# Designing a minibinder for GldH, swap by swap

The target is the gliding motility lipoprotein GldH from a Flavobacteriales bacterium.

Target sequence: MTNRHVFITALVTLTLFVSSCDQEQFFFEAKVIEQGEWPLDYSPFFSFNTTDTSSYLDFYLDIRNNEKYRYRNIYTFIDMTFPNGRQLKDTIHFPNMATSDGAWTGKGIGGSYDNSILYKSRKKLPLPGDYKIKVTHAMRDTVLVGIEKVGIHIDLHNAK

Starting binder, 88 residues: ESEEDEIEEAMDEFMQDDTEDDTVLTEEEILGLPPPIPGGPGGPASEAGRRFFVREMLEYQAARQLRRALAPIRKRLRRLRRRLRRLQ

Here is the predicted structure of the unmutated complex.
Amino acid sequence: MTNRHVFITALVTLTLFVSSCDQEQFFFEAKVIEQGEWPLDYSPFFSFNTTDTSSYLDFYLDIRNNEKYRYRNIYTFIDMTFPNGRQLKDTIHFPNMATSDGAWTGKGIGGSYDNSILYKSRKKLPLPGDYKIKVTHAMRDTVLVGIEKVGIHIDLHNAK
Amino acid sequence: ESEEDEIEEAMDEFMQDDTEDDTVLTEEEILGLPPPIPGGPGGPASEAGRRFFVREMLEYQAARQLRRALAPIRKRLRRLRRRLRRLQ
């Protein structure tokens, strides 16, 4: 093995180690917004079934924007329906999809930027069964331009 | 403690607002909440979008107020039911 091959192998091995530091995921789903144009009357919905009522969970709203997005902030409503039919509405205001200088804060390359927004922390699901989550934009536009994906992910919260 | 009481308690705990303001806003005050903030060319808000925002915020607020008002009452009733079960 030449010194270049050992160096390249070590770099690949190091990269793999860094990539394997993932948090434990309870749920993940994302919906593509057609044409990157999110109508006010379209609410992506997500559903899952579980029997786990003892794990502490962190809930994230995931939003992918592109260069056409016109605002630094985003408002959404998140409606959750519990297995017994009760509902909870949350309002989310995320003020920093871009810095004041207009630089996008989301992660990505090539003009698409992924934002993960913690909106509920260290919560246990109250009963087993089917859950539904619905997300609606609240930017006061009839059609919100520049949003490519809307998703929910839920991670296990590490107890301290 | 009954299964229904345990579920009710868990629901109240899940729905508890830890970080949100107790303020009750009028429709005019809701319209005054921070607007969309231009980072480049911004679009104007639509009348339909403003009406939707107000309606949904009022619904959220009413539901939140009701939950906050009912939670201590439900907690008191659970305590009373537990005491009654011990006497039987």
């Amino acid at each position: 093995m030449t010194n270049r091959h050992v160096f390249i192998t070590a770099l690949v091995t190091l990269t793999l180690f860094v990539s394997s530091c993932d948090q434990e995921q309870f749920f993940f789903e994302a919906k593509v917004i057609e044409q990157g144009e999110w109508p006010l009357d379209y609410s992506p919905f997500f559903s899952f079934n579980t029997t786990d009522t003892s794990s502490y969970l962190d809930f994230y709203l995931d939003i992918r924007n592109n260069e056409k997005y016109r605002y630094r902030n985003i408002y959404t409503f998140i409606d959750m329906t519990f297995p017994n039919g009760r509902q909870l509405k949350d309002t989310i205001h995320f003020p920093n999809m871009a810095t004041s200088d207009g630089a996008w804060t989301g992660k990505g390359i090539g003009g698409s930027y992924d934002n993960s927004i913690l909106y509920k922390s260290r919560k246990k699901l109250p009963l087993p069964g089917d859950y539904k989550i619905k997300v609606t934009h609240a930017m006061r536009d009839t059609v919100l331009v520049g949003i490519e994906k809307v998703g929910i992910h839920i991670d296990l919260h590490n107890a301290k | 403690e009954s299964e229904e009481d345990e579920i009710e308690e868990a629901m109240d705990e899940f729905m508890q607002d830890d970080t949100e303001d107790d303020t009750v806003l009028t429709e005019e005050e809701i319209l005054g909440l921070p607007p969309p903030i231009p980072g480049g060319p911004g679009g104007p808000a639509s009348e339909a979008g403003r009406r939707f925002f107000v309606r949904e915020m009022l619904e959220y607020q009413a539901a939140r107020q009701l939950r906050r008002a009912l939670a201590p009452i439900r907690k008191r009733l659970r305590r009373l039911r537990r005491r009654l079960r011990r006497l039987q």

Every structure here, and every gain, loss or tie, is a computed estimate rather than a measurement.

## M57F

Would M57F make the binder better? Probably not; it looks worse. In the binder's third helix, M57 lies against the target's F77 and T91, while phenylalanine reaches only F77. The binder's backbone hydrogen bonds to target R140 also disappear. A flexible chain may fit this strand surface better than a rigid ring, so M57 stays.

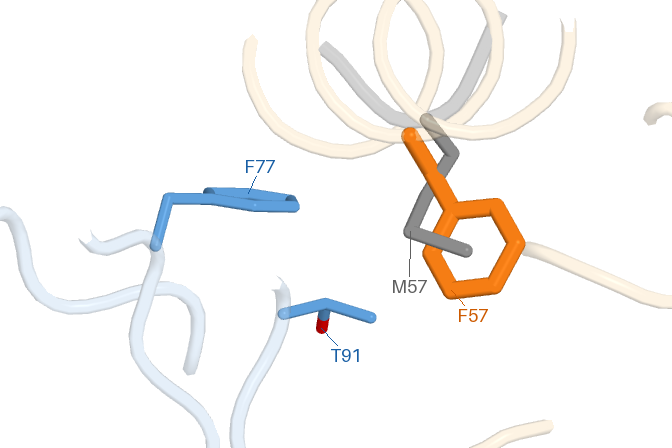
M57F beside target F77 and T91, with the old side chain gray, the new one orange and target residues blue. In every panel, a dashed line is a polar contact in that particular model; some don't hold up in repeat predictions, and the text doesn't count them.

## E13N

Does E13N strengthen the binder's hold? No, predicted binding stays roughly where it was. This first-helix residue hydrogen-bonds to target K123 through its backbone, which asparagine does equally well. The swap is not kept.

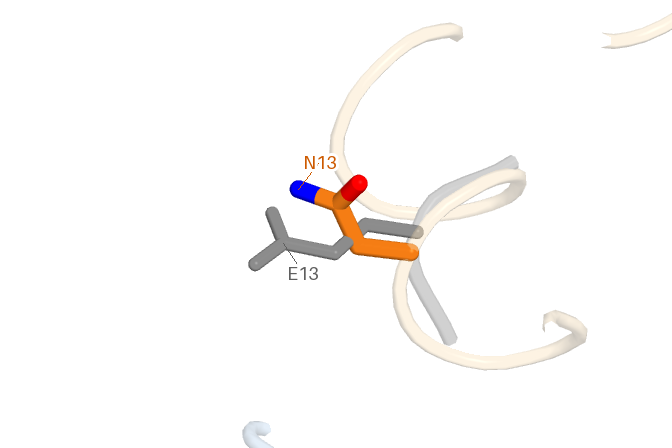
E13N, with no target residue near enough to be drawn.

## M57G

Should M57G be avoided? Yes, predicted binding drops. Glycine removes the side chain that touched target F77 and T91, and it tends to loosen helices. The variant cannot be placed reliably on the target, so its contacts are unknown. Methionine remains.

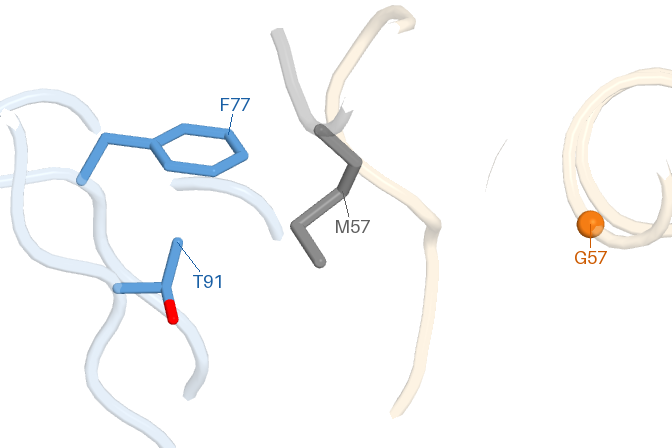
M57G laid onto the earlier design's pose, beside target F77 and T91.

## Y60R

Before Y60R goes on the order sheet, does it hurt binding? No, it is predicted to help. In the third helix, tyrosine rests against target K89, D90 and T91. Arginine lies along F77 and K89, forms a salt bridge with D79 and hydrogen-bonds to the backbone of D90. These polar links plausibly outweigh the nearby positive charge of K89. Y60R joins the best design so far.

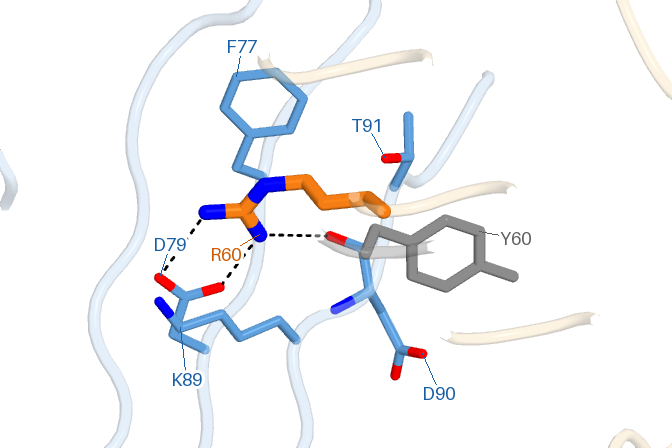
Y60R among target F77, D79, K89, D90 and T91.

## I7M and R74Q

Do I7M and R74Q together help or harm? They harm predicted binding. In the first helix, methionine keeps isoleucine's contact with target L127. In the third, glutamine removes a repulsion from target R86 but finds no lasting partner. Elsewhere, binder G43 loses its hydrogen bond to target Y71, and binder R67 leaves target L88. Neither swap can be blamed alone, and both are dropped.

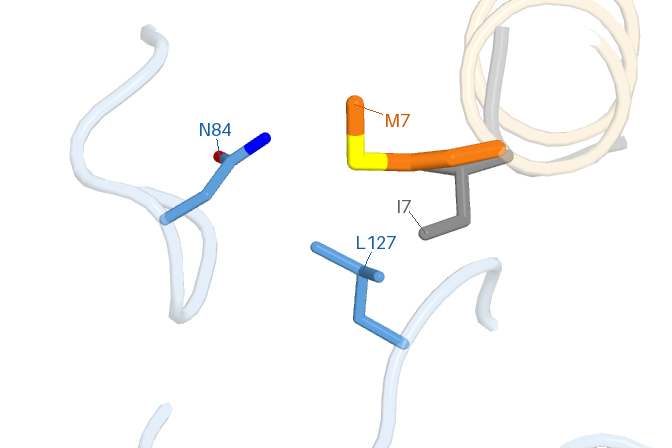
I7M near target N84 and L127.

## M11E and F14Y

Where do M11E and F14Y belong: stronger binder, weaker binder or no change? Weaker, by prediction. Both sit in the first helix. E11 gains a salt bridge to target R86 and a hydrogen bond to N84, but gives up methionine's contact with F82. Y14 still meets target F59, M80 and F82, yet loses K120, L125 and P126. The new polar bonds may not repay the lost packing, and the pair is set aside.

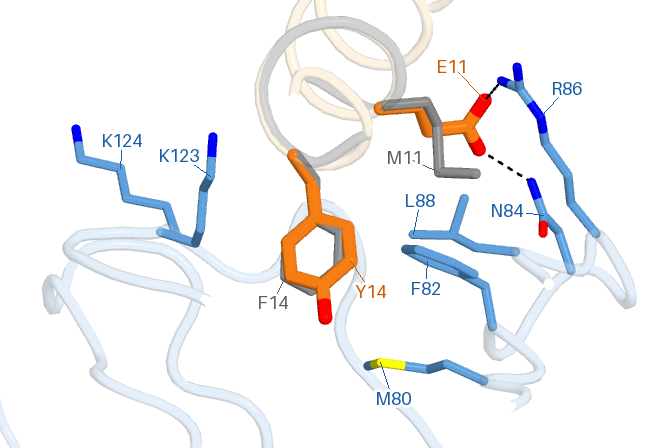
M11E and F14Y near target M80, F82, N84, R86, L88 and K123.

## A10F and R60F

Would A10F with R60F improve the binder? Probably not; it looks worse. In the first helix, F10 touches target P126 just as alanine did. F60 rests against target K89 and T91, but cannot make arginine's bonds to D79 and D90. That loss is a likely cause, though the pairing leaves it uncertain. Neither swap stays.

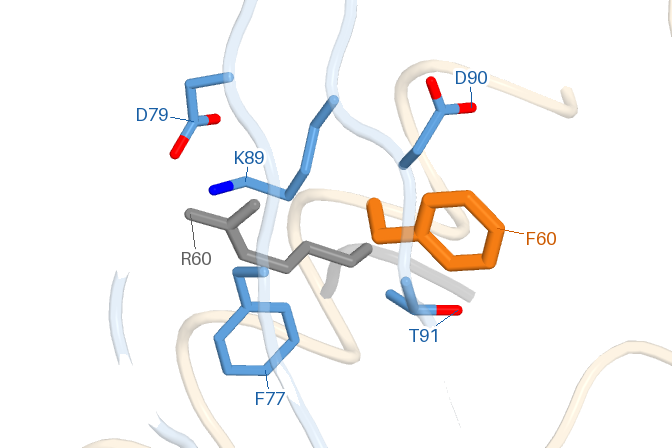
R60F among target F77, D79, K89, D90 and T91.

## M11N and F52A

Do M11N and F52A tighten the hold? No, modelled binding weakens. N11 keeps target P126 but lets go of F82 and R86. In the third helix, A52 no longer reaches target L40, and the binder shifts on the target. Each swap removes a large nonpolar side chain, so either could be responsible. Both are discarded.

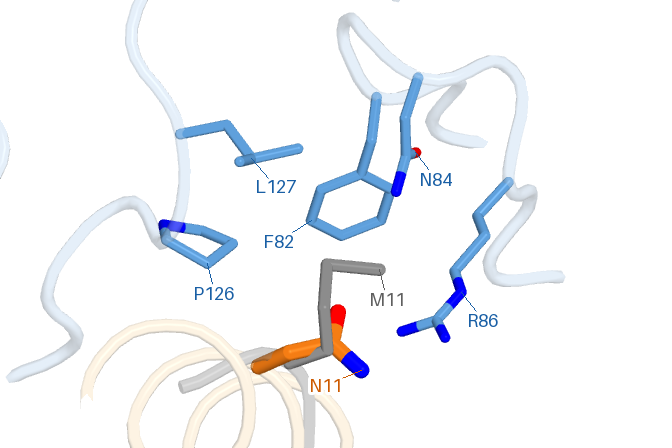
M11N near target F82, N84, R86, P126 and L127.

## E13D

Is E13D one to avoid? Not necessarily; it is predicted to be neutral. The shorter acid keeps the backbone hydrogen bond to target K123. As with asparagine, the side chain seems to matter little here, and E13 stays.

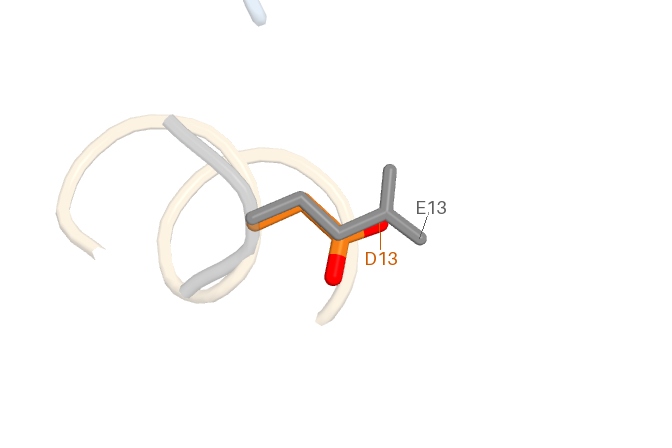
E13D, with no target residue close enough to appear.

## I37M and A45P

Would ordering I37M with A45P cost any binding? No, the pair is predicted to help. Both lie in the binder's long loop. M37 keeps the backbone pairing with target R70 and the contacts with Y71 and W104, while trading R72 for A98 and G102. P45 adds target D141 to alanine's contact with R140. Methionine's reach and proline's stiffness could each contribute, and both are carried forward.

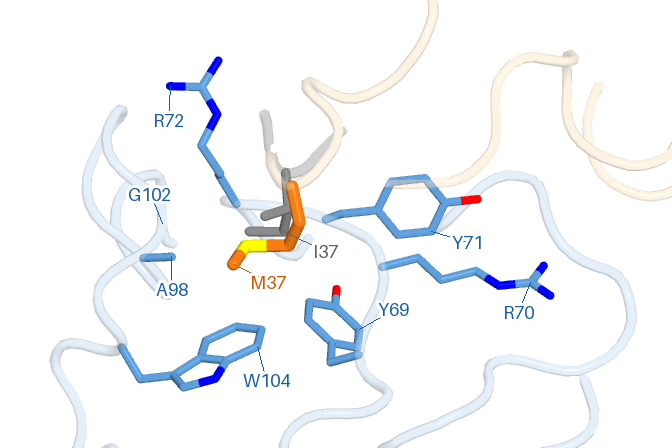
I37M near target R70, Y71, R72, A98, G102 and W104.

## S46V and R60I

Plainly, do S46V and R60I help or harm? They do great harm to predicted binding. In the loop, S46 only grazes target R140, D141 and T142, whereas V46 brushes R72 and S100 to G102 as the binder shifts position. I60 stays against target F77 and K89 but has no charge for D79. Losing that salt bridge again accompanies a decline, though valine may share the blame. Both are dropped.

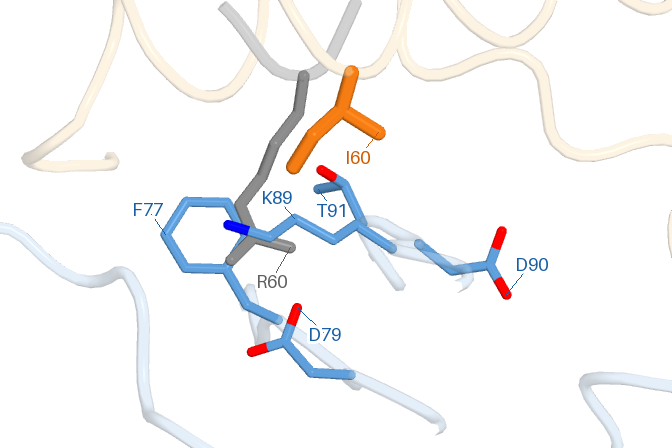
R60I beside target F77, D79, K89, D90 and T91.

## M15Q and R74F

Is the binder stronger, weaker or unchanged with M15Q and R74F? The prediction is weaker. In the first helix, M15 covers target F82, R86 and L88, while glutamine retains only L88. F74 ends the repulsion from target R86 without settling against anything, and binder E8 gains a salt bridge to R86. Those electrostatic gains may not offset the thinner packing. Neither swap is kept.

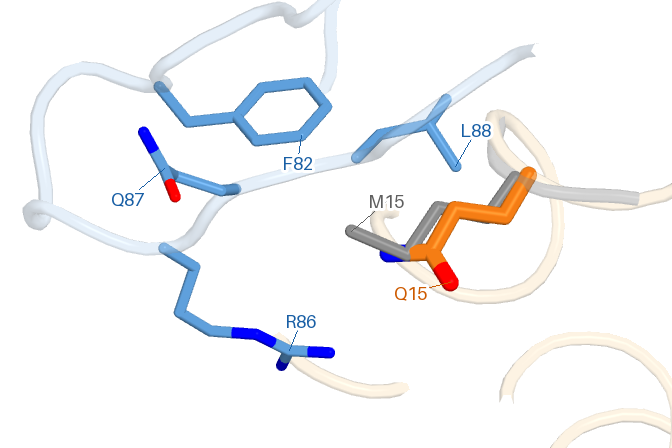
M15Q near target F82, R86, Q87 and L88.

## F53A

Would F53A make a better binder? Probably not; it looks far worse. This third-helix ring rests against target A138 and R140, whereas alanine only skims F77, A138 and M139. Backbone hydrogen bonds from binder E29 to target R140 and from binder P36 to target R72 also vanish. Alanine is probably too small to support this region, so F53 stays.

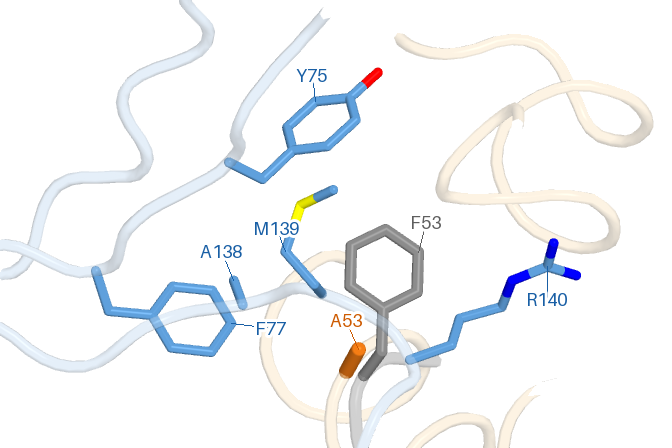
F53A near target Y75, F77, A138, M139 and R140.

## Q16E and P36S

Do Q16E and P36S strengthen binding? No, the estimate is about the same. Both loop positions hydrogen-bond through their backbones, 16 to target K123 and 36 to target R72. Those bonds survive, which may explain the tie. The best design so far is unchanged.

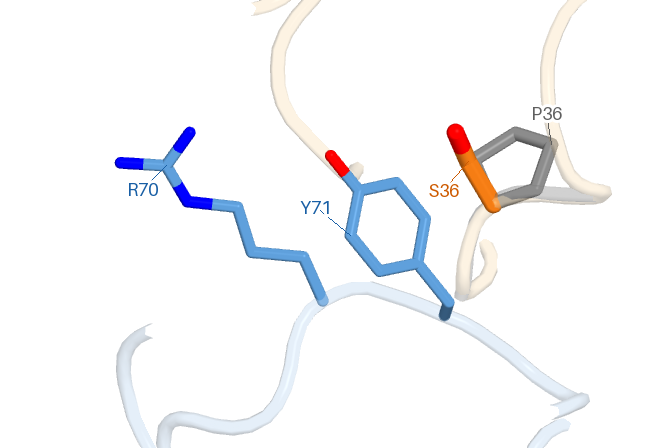
P36S beside target R70 and Y71.

## P35R

Should we steer clear of P35R? No, it boosts predicted binding. In the long loop, arginine preserves proline's backbone pairing with target R72 and its contacts with R72 and N73. Its backbone now also bonds to N73, and its side chain to the backbone of target P95. Unlike proline, arginine can donate hydrogen bonds, which plausibly outweighs the like charge of R72. The swap is kept.

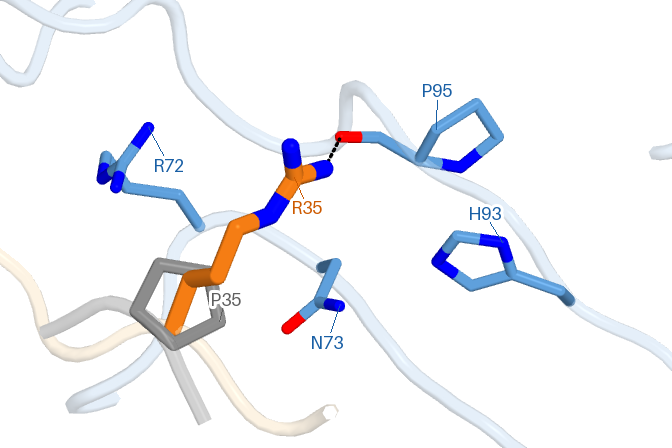
P35R among target R72, N73, H93 and P95.

## F14H and F53V

If we order F14H with F53V, does binding suffer? No, it is expected to improve. H14 stays against target F59, M80, F82, K120 and P126, giving up L88, K123 and L125 but hydrogen-bonding to the backbone of K124. V53 loses target M139 yet holds A138 and R140, apparently supplying bulk that alanine lacked. The binder's loop also gains hydrogen bonds to target Y71 and T142. The credit cannot be divided, and both swaps go forward.

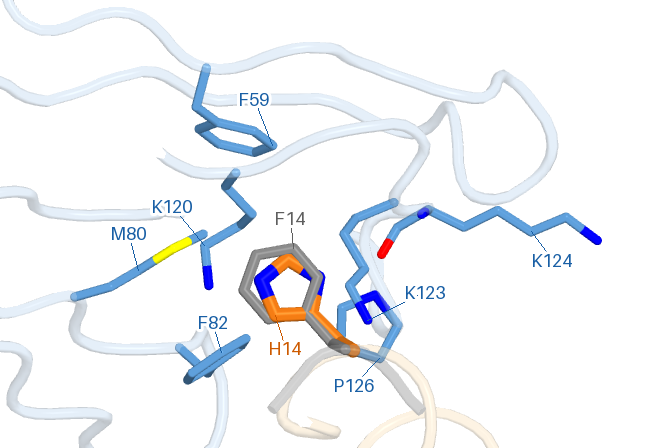
F14H near target F59, M80, F82, K120, K124 and P126.

## L33R

Does L33R help or harm? It harms, in the model. In the second helix, leucine lies against target Y75 and bonds to N73 through its backbone. Arginine keeps both interactions and adds a hydrogen bond to Y75, so the contacts do not explain the decline. L33 remains.

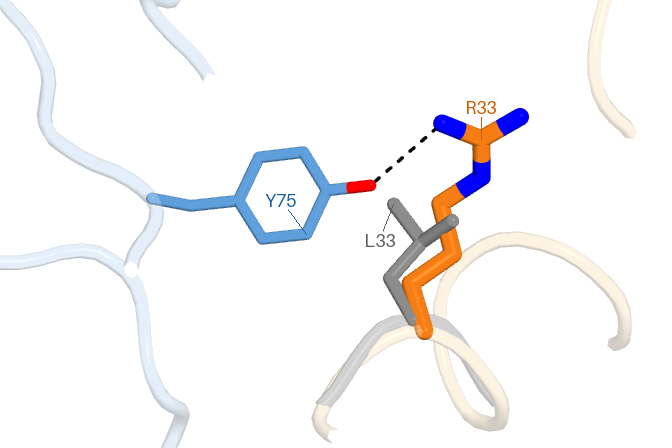
L33R beside target Y75.

## H14F and P34Q

Which bin takes H14F with P34Q: stronger, weaker or no change? No change is predicted. F14 regains target L88, K123 and L125 but loses the bond to K124. In the loop, Q34 keeps proline's contacts with target Y71, M139 and R140 and adds a hydrogen bond to R140. Either ring may serve at 14, although the two swaps could be cancelling out. Neither is adopted.

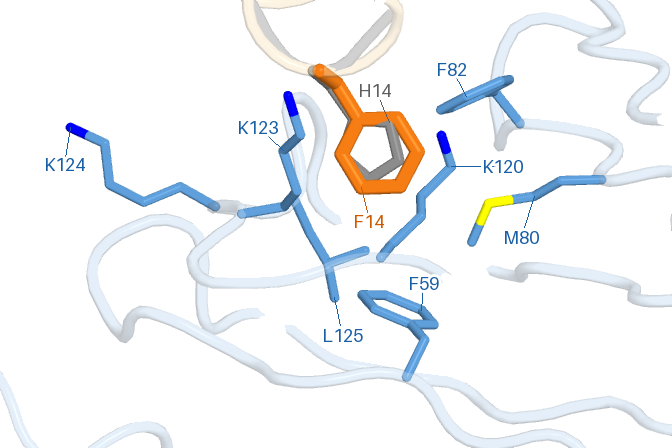
H14F near target F59, M80, F82, K120, K123, K124 and L125.

## What GldH wants from a binder

The best design overall carries F14H, P35R, I37M, A45P, F53V and Y60R. It is predicted to bind far better than the start, with a confidently modelled interface.

Final sequence: ESEEDEIEEAMDEHMQDDTEDDTVLTEEEILGLPRPMPGGPGGPPSEAGRRFVVREMLERQAARQLRRALAPIRKRLRRLRRRLRRLQ

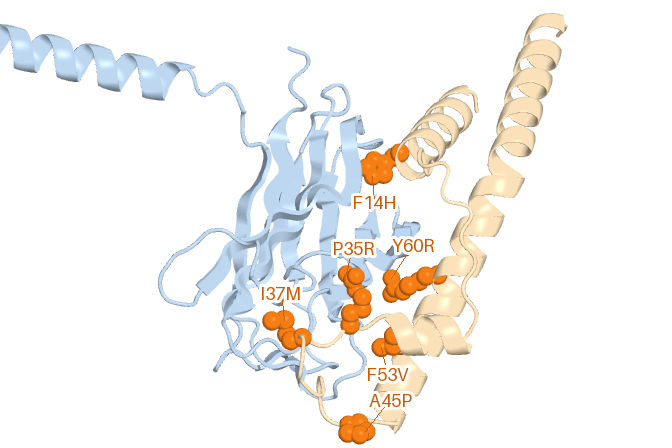
The final complex, with the target pale blue, the binder pale orange and side chains that differ from the start as orange spheres.

In the binder's first helix, the predictions favor covering the target patch around M80, F82, L88 and P126 with methionines at 11 and 15 and histidine or phenylalanine at 14. Polar replacements for those methionines lose packing and fare worse, though only paired rounds test them. Positions 13, 16 and 36 bond through the backbone and tolerate the swaps tried.

In the long loop, the predictions favor backbone pairing with target R70 and R72, arginine at 35 reaching P95, and methionine at 37 against W104 together with proline at 45. Just before the loop, leucine at 33 suits target Y75 better than arginine does.

In the third helix, they favor nonpolar bulk at 53 against target A138 and R140, flexible methionine at 57 over F77 and T91, and arginine at 60 to pair with D79. Phenylalanine at 52, against target L40, also seems worth keeping. They argue against alanine at 53, glycine or phenylalanine at 57 and, less directly, uncharged side chains at 60. An added hydrogen bond or a removed repulsion does not by itself assure better predicted binding.